# Fitting a helical minibinder to a cytidyltransferase-like domain

How can a small protein hold on to a surface where greasy side chains lie among charges and exposed backbone? Covering the greasy parts pays, but each polar group that loses its water needs a new partner. This is the problem posed by a patch of strands, loops and helices on our target, a cytidyltransferase-like domain-containing protein.

Target sequence: MPGTVVCASGYFDPIHPGHIEYLEQSKALGDKLYVIINSDKQATMKKGKPFMKCADRLKIVRSLACVDAAIEACDDDRSVCATLRIIKPDIFTNGGDQKNEGVPEATVCNELGIKMVDALGDKINSSSWLIANNKGEEAKVKADPNE

The binder has 64 residues and meets the site with two helices.

Starting design: QTERLLNREEVVEHMEDGLKYLRRELKKIKSKEERRQKKEPIRIFERQYKAALEEFRKELERAN

The two are predicted to dock like this:
């Protein structure tokens, strides 16, 4: 029986609830969820120093029920293109706070026939939108779980 | 066969297939510079494949 492989990626440094929503929504798109976690080298390029070592981030992400595998990115740049070429998932997902335009992963996905799905996790990232639109009344009624 | 063992087996097979595919594609590259650049990611990924294979073998032993 064929299974649909979904691949998500990110730094998860540090992990937060928006990441969890993103990963759960990614898993819902298929049968297996592989998560590419950016390396410490990549985190250093992005922000000078990772908050958490990749090994620790891998351990945390691997403990999530929705995650079937977590893999450190093998790329030399800040992309996950080389890692995607090895995994060759059916679907590659992006979180709602990630830039999607002009990203090198789009080129790889088009080349390999990988379907891209973006804006996952928007409900959590859109909590600020809901709060702003309702001027705090719905936030009070929802009893925000301590932000 | 438990779902956890089946999952680990499928992951290992997927990684192995990906490595085999990329190694075949690497042999087709004529440029020495391009081939060198593409070897390193494959080697890094292979290390993770070997770790995943070891974890699968451990799960098999625990199931016995």
């Amino acid at each position: 029986m064929p299974g649909t492989v979904v691949c998500a990626s990110g730094y998860f440094d540090p992990i937060h609830p928006g990441h969890i929503e993103y990963l759960e929504q990614s898993k819902a798109l298929g049968d297996k969820l592989y998560v590419i976690i950016n390396s410490d080298k990549q985190a250093t390029m992005k922000k000078g120093k990772p908050f958490m070592k990749c090994a620790d981030r891998l351990k945390i992400v691997r403990s999530l029920a929705c995650v079937d595998a977590a893999i450190e990115a093998c790329d030399d740049d800040r992309s996950v293109c080389a890692t995607l070429r090895i995994i060759k998932p059916d679907i590659f997902t992006n979180g709602g706070d990630q830039k999607n335009e002009g990203v090198p992963e789009a080129t790889v996905c088009n080349e390999l026939g990988i379907k891209m799905v973006d804006a996952l996790g928007d409900k959590i990232n859109s909590s600020s939108w809901l709060i702003a639109n309702n001027k705090g009344e719905e936030a009070k009624v929802k009893a925000d779980p301590n932000e | 066969q438990t779902e956890r063992l089946l999952n680990r087996e499928e992951v290992v097979e997927h990684m192995e297939d990906g490595l085999k595919y990329l190694r075949r594609e690497l042999k087709k590259i004529k440029s020495k510079e391009e081939r060198r650049q593409k070897k390193e990611p494959i080697r890094i990924f292979e290390r993770q494949y070997k770790a995943a294979l070891e974890e699968f073998r451990k799960e098999l032993e625990r199931a016995n």

All structures and binding outcomes here are computed predictions, with no measured affinities behind them. Each design is made from the best one so far, called the baseline, and compared with it.

## Where the two helices meet the target

Problem: Binder Ile44, on the second helix, rests against target Cys74. How does mutating isoleucine 44 to threonine change affinity?

Solution: It is predicted to lower it sharply, so the baseline stays. No reliable bound arrangement emerges. A smaller, more polar side chain may give up packing that this particular baseline needs.

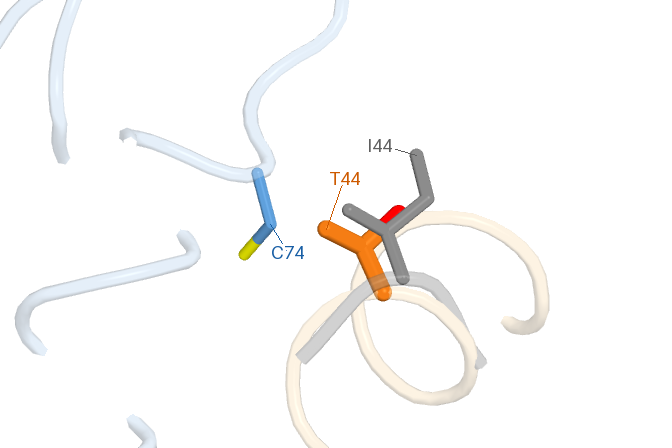
Isoleucine 44 to threonine, overlaid on the baseline pose near target Cys74, with the old side chain gray, the new one orange and target residues blue. Dashes in these pictures mark polar contacts in a single prediction; the text goes by what most predictions agree on, which may be fewer bonds.

Problem: Binder Val11, on the first helix, touches target Tyr34 and Ala69. Does valine 11 to threonine weaken or strengthen the grip?

Solution: It weakens the predicted grip, and valine stays. The binder's placement becomes uncertain. Threonine has valine's shape but trades a methyl for a hydroxyl, which may be costly to bury in this setting.

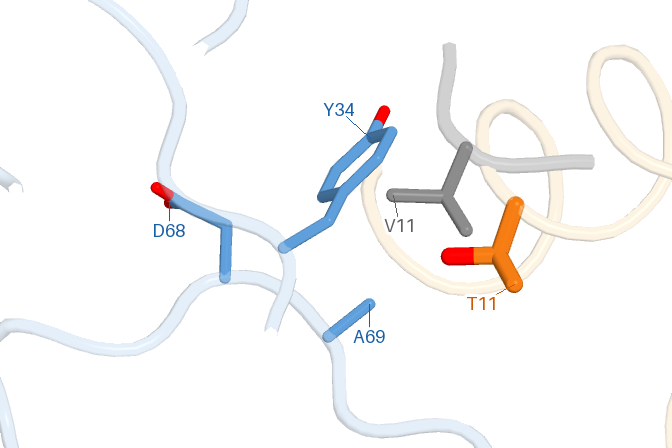
Valine 11 to threonine, with target Tyr34, Asp68 and Ala69.

Problem: Binder Glu55, on the second helix, has no lasting contact with the target. Is glutamate 55 to aspartate favourable for binding?

Solution: Yes, the prediction is strongly favourable, and this becomes the baseline. Aspartate keeps the charge on a shorter side chain, but it has no lasting partner in this model either, so the contacts do not explain the gain.

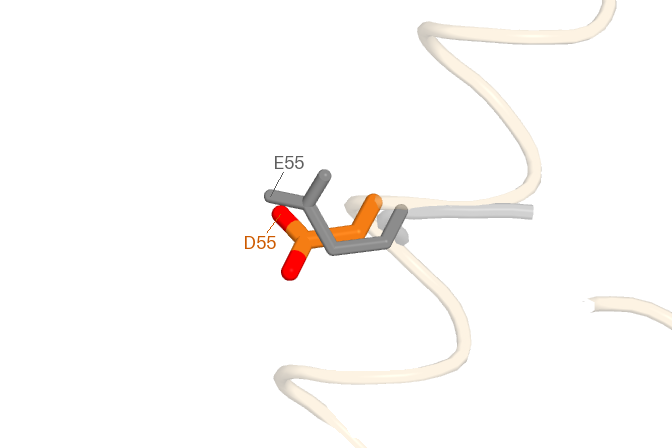
Glutamate 55 to aspartate, with no target residue near enough to draw.

## Around the nonpolar patch and the strand edge

Problem: Binder Asn7 hydrogen-bonds to target Lys32 and the backbone of Asp68, while binder Phe45 lies against target Ile71, Cys74, Ile86 and Ile87. What would you anticipate from asparagine 7 to aspartate together with phenylalanine 45 to tyrosine?

Solution: A steep decline in predicted binding, and neither is kept. The model finds no convincing complex. Aspartate cannot donate the amide's hydrogen bonds, and tyrosine brings a hydroxyl to a greasy patch; either could be responsible.

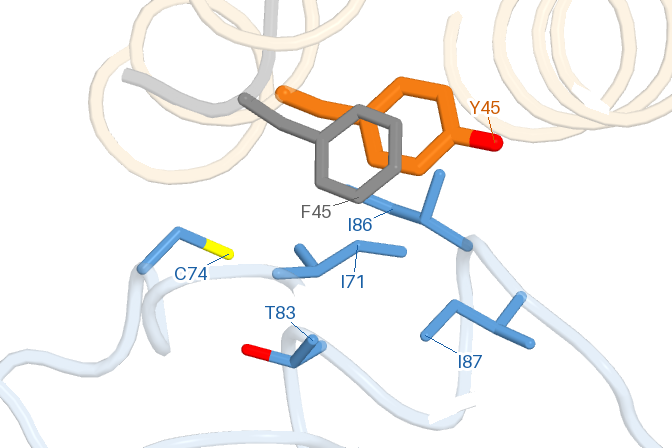
Phenylalanine 45 to tyrosine, overlaid on the baseline pose among target Ile71, Cys74, Ile86 and Ile87.

Problem: Binder Leu19 grazes target Ile86, and binder Glu40 has no regular partner on the target. How does a design with leucine 19 to methionine and glutamate 40 to valine bind compared with the baseline?

Solution: It is predicted to bind far more weakly, and both are dropped. Its docking is unresolved, and the sparse original contacts explain little. Valine's poor fit to helices might contribute, but the mutations are not tested separately.

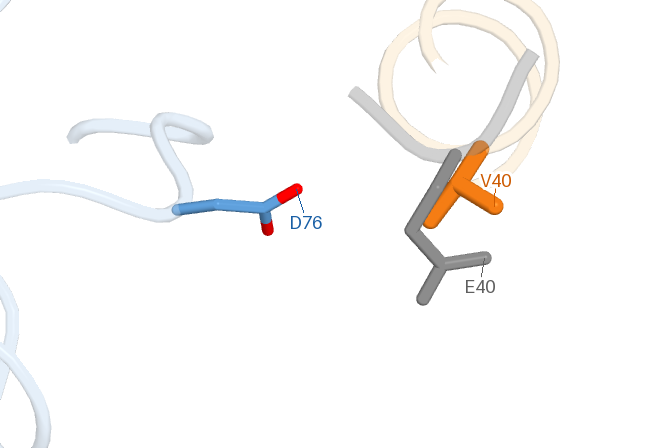
Glutamate 40 to valine, overlaid on the baseline pose near target Asp76.

Problem: Return to binder Phe45, which covers target Ile71, Cys74, Ile86 and Ile87. What does phenylalanine 45 to valine, alone, do to affinity?

Solution: Computed affinity falls greatly, so phenylalanine stays. The binder has no dependable placement. Valine is probably too short to span the nonpolar surface that the ring covers.

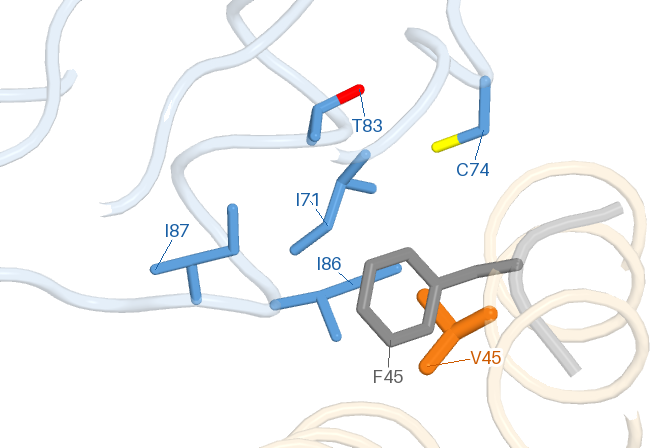
Phenylalanine 45 to valine, overlaid on the baseline pose among target Ile71, Cys74, Ile86 and Ile87.

Problem: Binder Gln48 leans on the target's strand residue Glu72 and hydrogen-bonds to its backbone. Does glutamine 48 to asparagine loosen or tighten the hold?

Solution: It tightens the predicted hold and is carried forward. Asn48 keeps both interactions and also touches target Ile71. On the first helix, binder Met15 gains target Ile71, and binder Arg8 replaces Asn7 in bonding to the target's Asp68 backbone. Binder Asn7 trades its hydrogen bond with target Lys32 for packing, and binder Tyr21 leaves target Lys88. The shorter amide may let both helices settle differently.

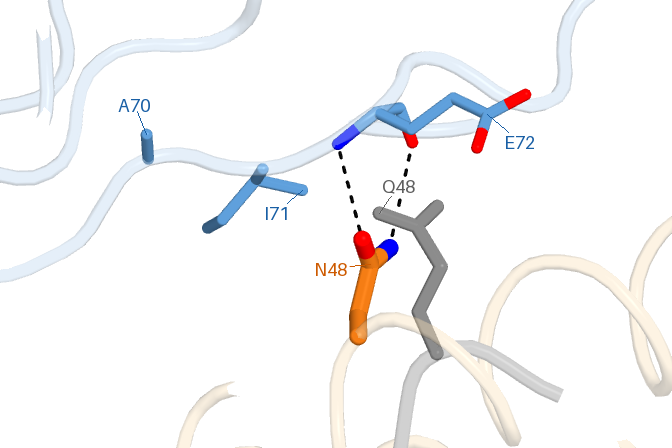
Glutamine 48 to asparagine, with target Ala70, Ile71 and Glu72.

## Polar contacts at target Tyr34 and Arg62

Problem: Binder His14 nestles against target Val5, Tyr34 and Ile87, hydrogen-bonding to Tyr34 and the Ile87 backbone. Binder Leu22 touches target Ile86. Is histidine 14 to glutamate with leucine 22 to valine a favourable change?

Solution: No, it is predicted to be very unfavourable, and the baseline stands. No clear binding mode remains. Glutamate may bury a charge, and valine may fall short of its partner; their shares of the loss are unknown.

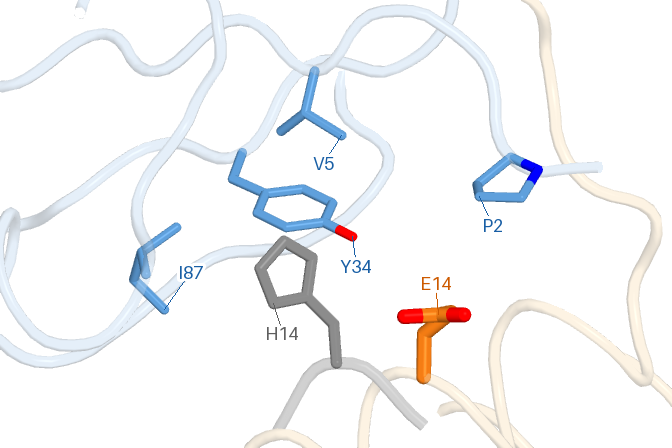
Histidine 14 to glutamate, overlaid on the baseline pose near target Pro2, Val5, Tyr34 and Ile87.

Problem: Binder His14 therefore still has its packing and its hydrogen bonds to target Tyr34 and Ile87. If you try histidine 14 to phenylalanine, what do you expect?

Solution: A large decline in modelled binding, so histidine remains. The complex is poorly defined. Phenylalanine offers a flat ring without nitrogens, which suggests that histidine's hydrogen bonds, or its smaller size, matter here.

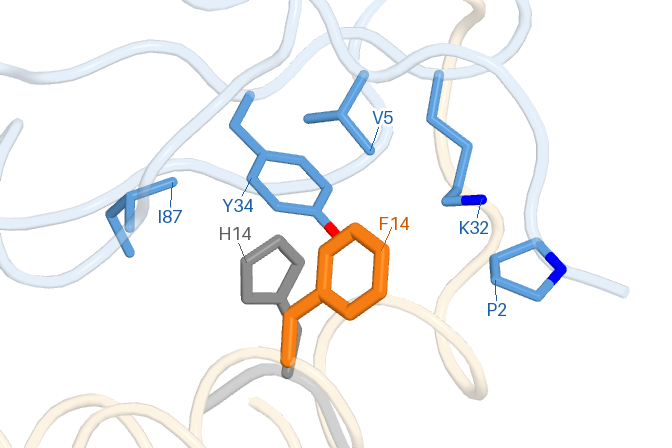
Histidine 14 to phenylalanine, overlaid on the baseline pose near target Val5, Tyr34 and Ile87.

Problem: In the present baseline, binder Asp55 forms a salt bridge with target Arg62. How does binding compare after aspartate 55 to phenylalanine?

Solution: It is predicted to be much weaker, and aspartate stays. The model cannot place the binder securely. Losing the salt bridge plausibly hurts, although charge is not everything, since glutamate also does much worse than aspartate here.

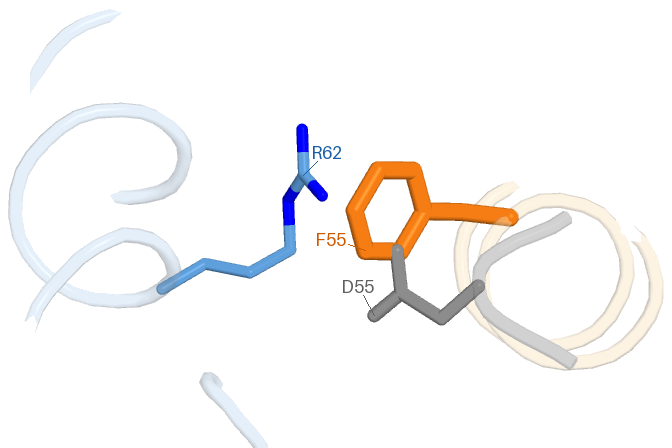
Aspartate 55 to phenylalanine, overlaid on the baseline pose near target Arg62.

## Packing around target Cys74, Tyr34 and Ile86

Problem: Binder Pro41 sits in the second helix against target Cys74. How does proline 41 to valine change affinity?

Solution: It raises predicted affinity and joins the baseline. Val41 touches the same cysteine, while binder Phe45 loses a contact with target Thr83. The contacts offer no clear reason; perhaps restoring the backbone NH that proline lacks steadies the helix.

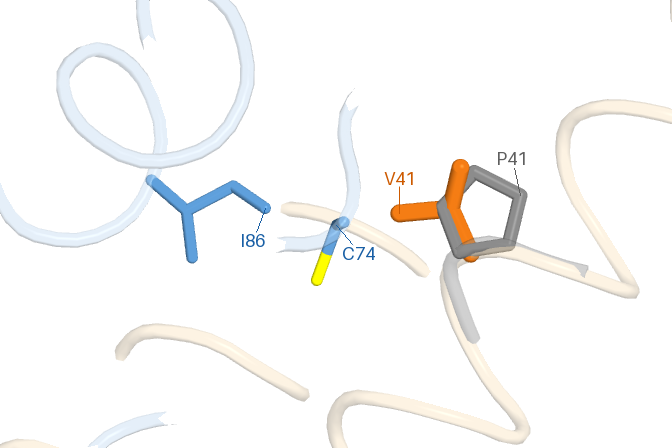
Proline 41 to valine, with target Cys74 and Ile86.

Problem: Binder Ile44 now lies against target Glu72 and Cys74. Does isoleucine 44 to valine weaken or strengthen the grip?

Solution: Neither: the computed grip is essentially unchanged, and isoleucine stays. Valine reaches both target residues, so the extra carbon appears dispensable.

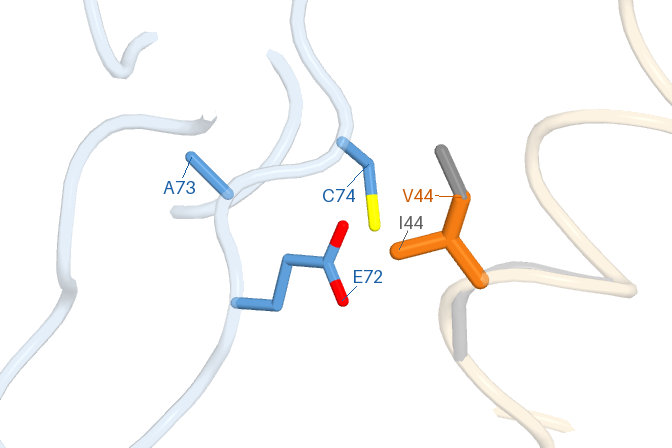
Isoleucine 44 to valine, with target Glu72, Ala73 and Cys74.

Problem: Binder Val11 now touches target Tyr34 and Asp68. On this baseline, is valine 11 to threonine favourable?

Solution: It is predicted to be neutral and is not adopted. Thr11 keeps target Tyr34 but leaves Asp68, and binder Asn7 gains a hydrogen bond to the target's Asp31 backbone. The mutations accumulated since the start may let the interface absorb a change that the starting design cannot.

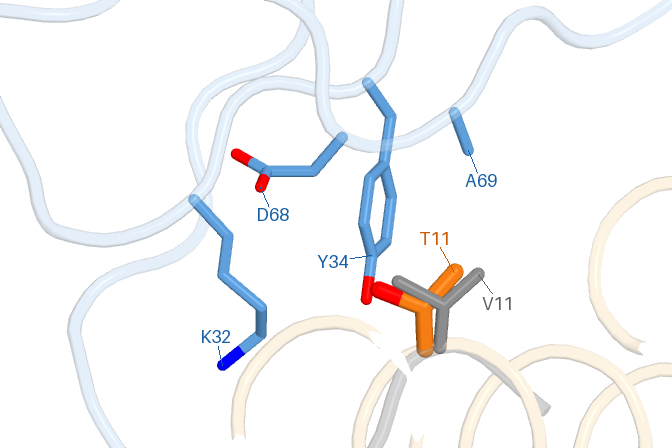
Valine 11 to threonine, with target Lys32, Tyr34, Asp68 and Ala69.

Problem: Binder Leu22 rests on target Ile86. What outcome would you anticipate from leucine 22 to isoleucine?

Solution: A severe decline in predicted binding, so leucine stays. No trustworthy complex results. The two are isomers, which points to shape: branching next to the backbone may spoil the packing or the helix. Valine, part of an earlier losing pair, branches there too.

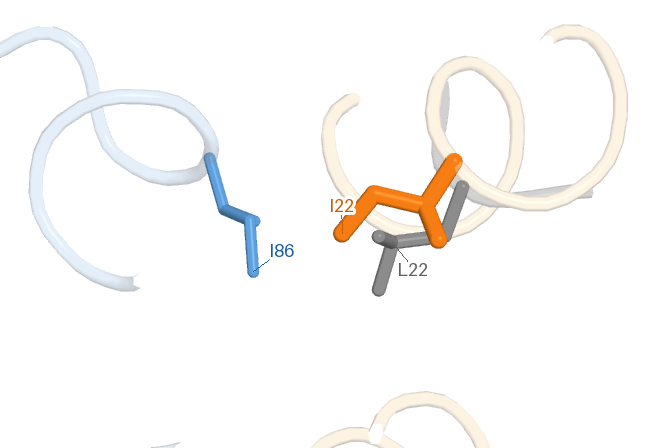
Leucine 22 to isoleucine, overlaid on the baseline pose near target Ile86.

Problem: Binder Ile44 still contacts target Glu72 and Cys74. How does a design with isoleucine 44 to threonine compare with the present baseline?

Solution: It is predicted to bind about as well, and the baseline is retained. Thr44 keeps both contacts, though binder Asn7 loses a hydrogen bond to target Asp68. The same mutation is very costly in the starting design, so its price appears to depend on the rest of the binder.

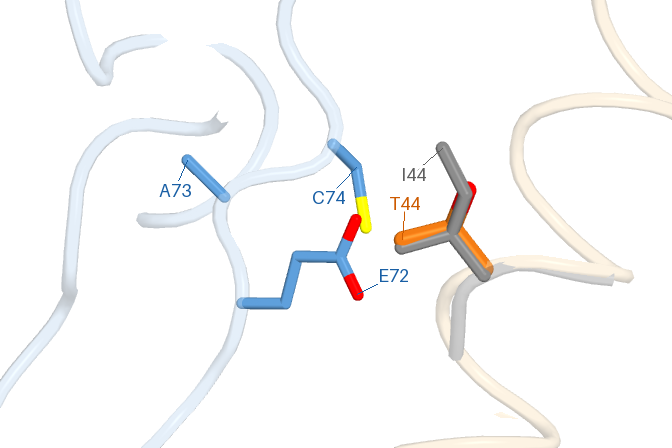
Isoleucine 44 to threonine, with target Glu72, Ala73 and Cys74.

## The charged rim and the patch within it

Problem: Binder Arg8 hydrogen-bonds to the target's Asp68 backbone, and binder Ile44 touches target Glu72 and Cys74. How do arginine 8 to glutamine and isoleucine 44 to lysine together change affinity?

Solution: They leave predicted affinity about the same, and neither is kept. Gln8 preserves the backbone bond. Lys44 touches target Cys74 and forms a salt bridge with Asp76, while binder Val41 loses that cysteine. The new charge pair may merely offset lost packing.

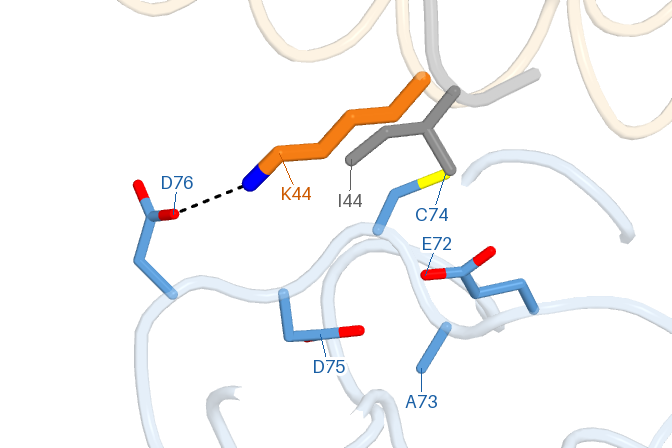
Isoleucine 44 to lysine, with target Glu72, Cys74 and Asp76.

Problem: Binder Glu3 has no persistent target contact, and binder Gly18 only brushes target Ile86. Does glutamate 3 to arginine with glycine 18 to isoleucine weaken or strengthen the grip?

Solution: It strengthens the predicted grip, and both enter the baseline. Ile18 lies against target Ile86 and Ile87, whereas Arg3 sits near the like charge of target Lys32. Binder Arg4 and Asn7 gain hydrogen bonds to the target backbone at Ala65 and Asp31 respectively, while binder His14 and Met15 shed some packing. Filling the space over glycine and firming the helix is a plausible explanation, but neither mutation is tested alone.

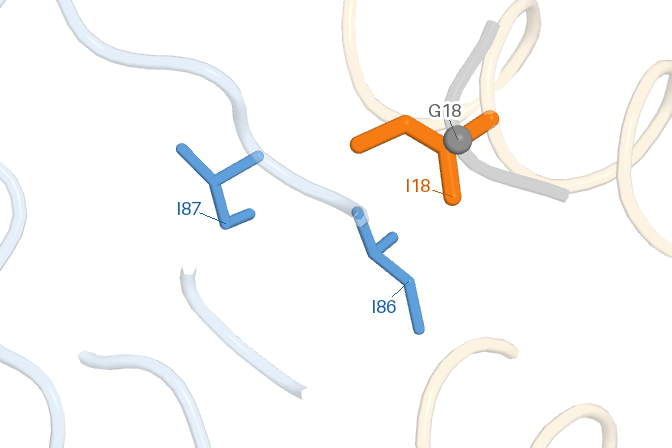
Glycine 18 to isoleucine, with target Ile86 and Ile87.

Problem: Binder Glu54 forms a salt bridge with target Arg62. Is glutamate 54 to alanine favourable for binding?

Solution: It is neither helpful nor harmful in the prediction, and glutamate stays. Ala54 scarcely reaches the arginine; binder Met15 gains target Tyr34, and binder Glu10 loses target Pro2. The bridge may be expendable because binder Asp55 pairs with the same arginine.

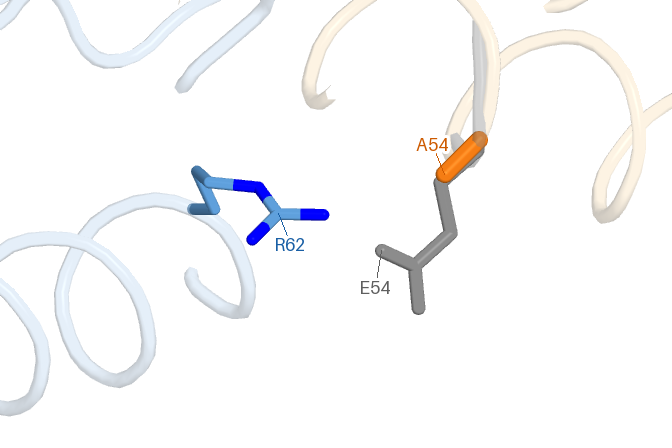
Glutamate 54 to alanine, with target Arg62.

Problem: Binder Glu10 touches target Pro2 and forms a salt bridge with Lys32, while binder Phe45 covers target Ile71, Cys74, Ile86 and Ile87. What would you expect from glutamate 10 to aspartate with phenylalanine 45 to tryptophan?

Solution: Essentially no change in modelled binding, so the baseline stands. Asp10 keeps the same partners, and Trp45 exchanges target Cys74 for Thr83. Binder Met15 gains target Tyr34, but binder Ile18 and Leu22 lose target Ile87 and Ile86 respectively. The larger ring seems to fit, perhaps at its neighbours' expense.

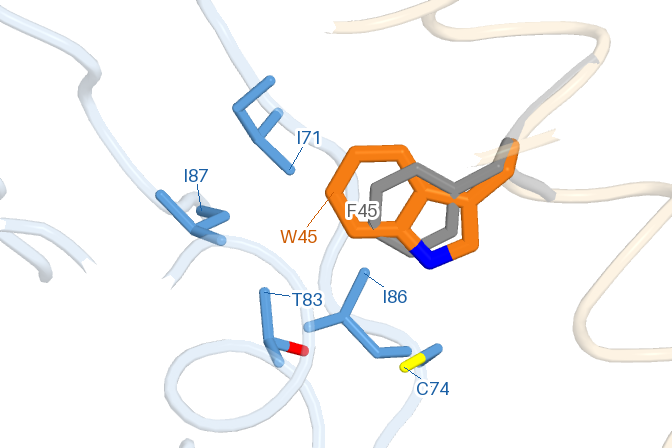
Phenylalanine 45 to tryptophan, with target Ile71, Cys74, Thr83, Ile86 and Ile87.

## The whole interface

The best design carries glutamate 3 to arginine, glycine 18 to isoleucine, proline 41 to valine, glutamine 48 to asparagine and glutamate 55 to aspartate. It is predicted to bind far better than the start, with a confidently modelled interface.

Final design: QTRRLLNREEVVEHMEDILKYLRRELKKIKSKEERRQKKEVIRIFERNYKAALEDFRKELERAN

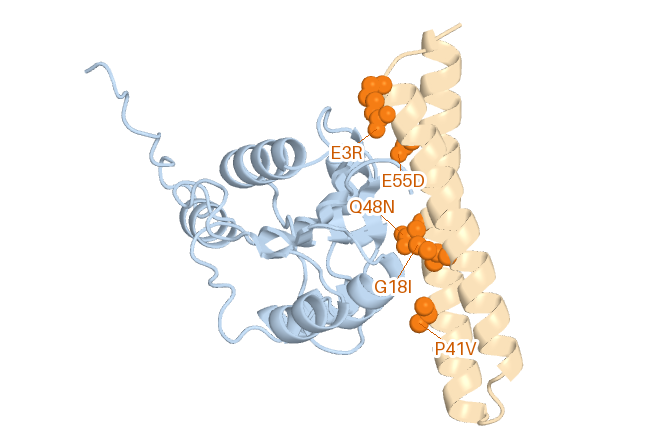
The final complex, with the target pale blue, the binder pale orange and side chains that differ from the start as orange spheres.

So what does this target want? The predictions favour a nonpolar cover over target Ile71, Cys74, Ile86 and Ile87. On the binder, that means a large aromatic ring at 45, leucine at 22, valine over proline at 41, and probably isoleucine at 18, whose gain comes only in company with Arg3.

Around that cover they favour particular polar side chains: histidine at binder position 14 for target Tyr34 and the Ile87 backbone, asparagine at 48 for the target's Glu72 backbone, and aspartate at 55 facing target Arg62. Binder positions 11 and 44 tolerate the tested substitutions once the rest has improved, and 54 can then do without its charge.

The predictions argue against shrinking binder position 45 to valine, branching next to the backbone at 22, and putting phenylalanine at 14 or 55. Tyrosine at 45 and glutamate at 14 are also suspect, though each is seen only alongside another mutation.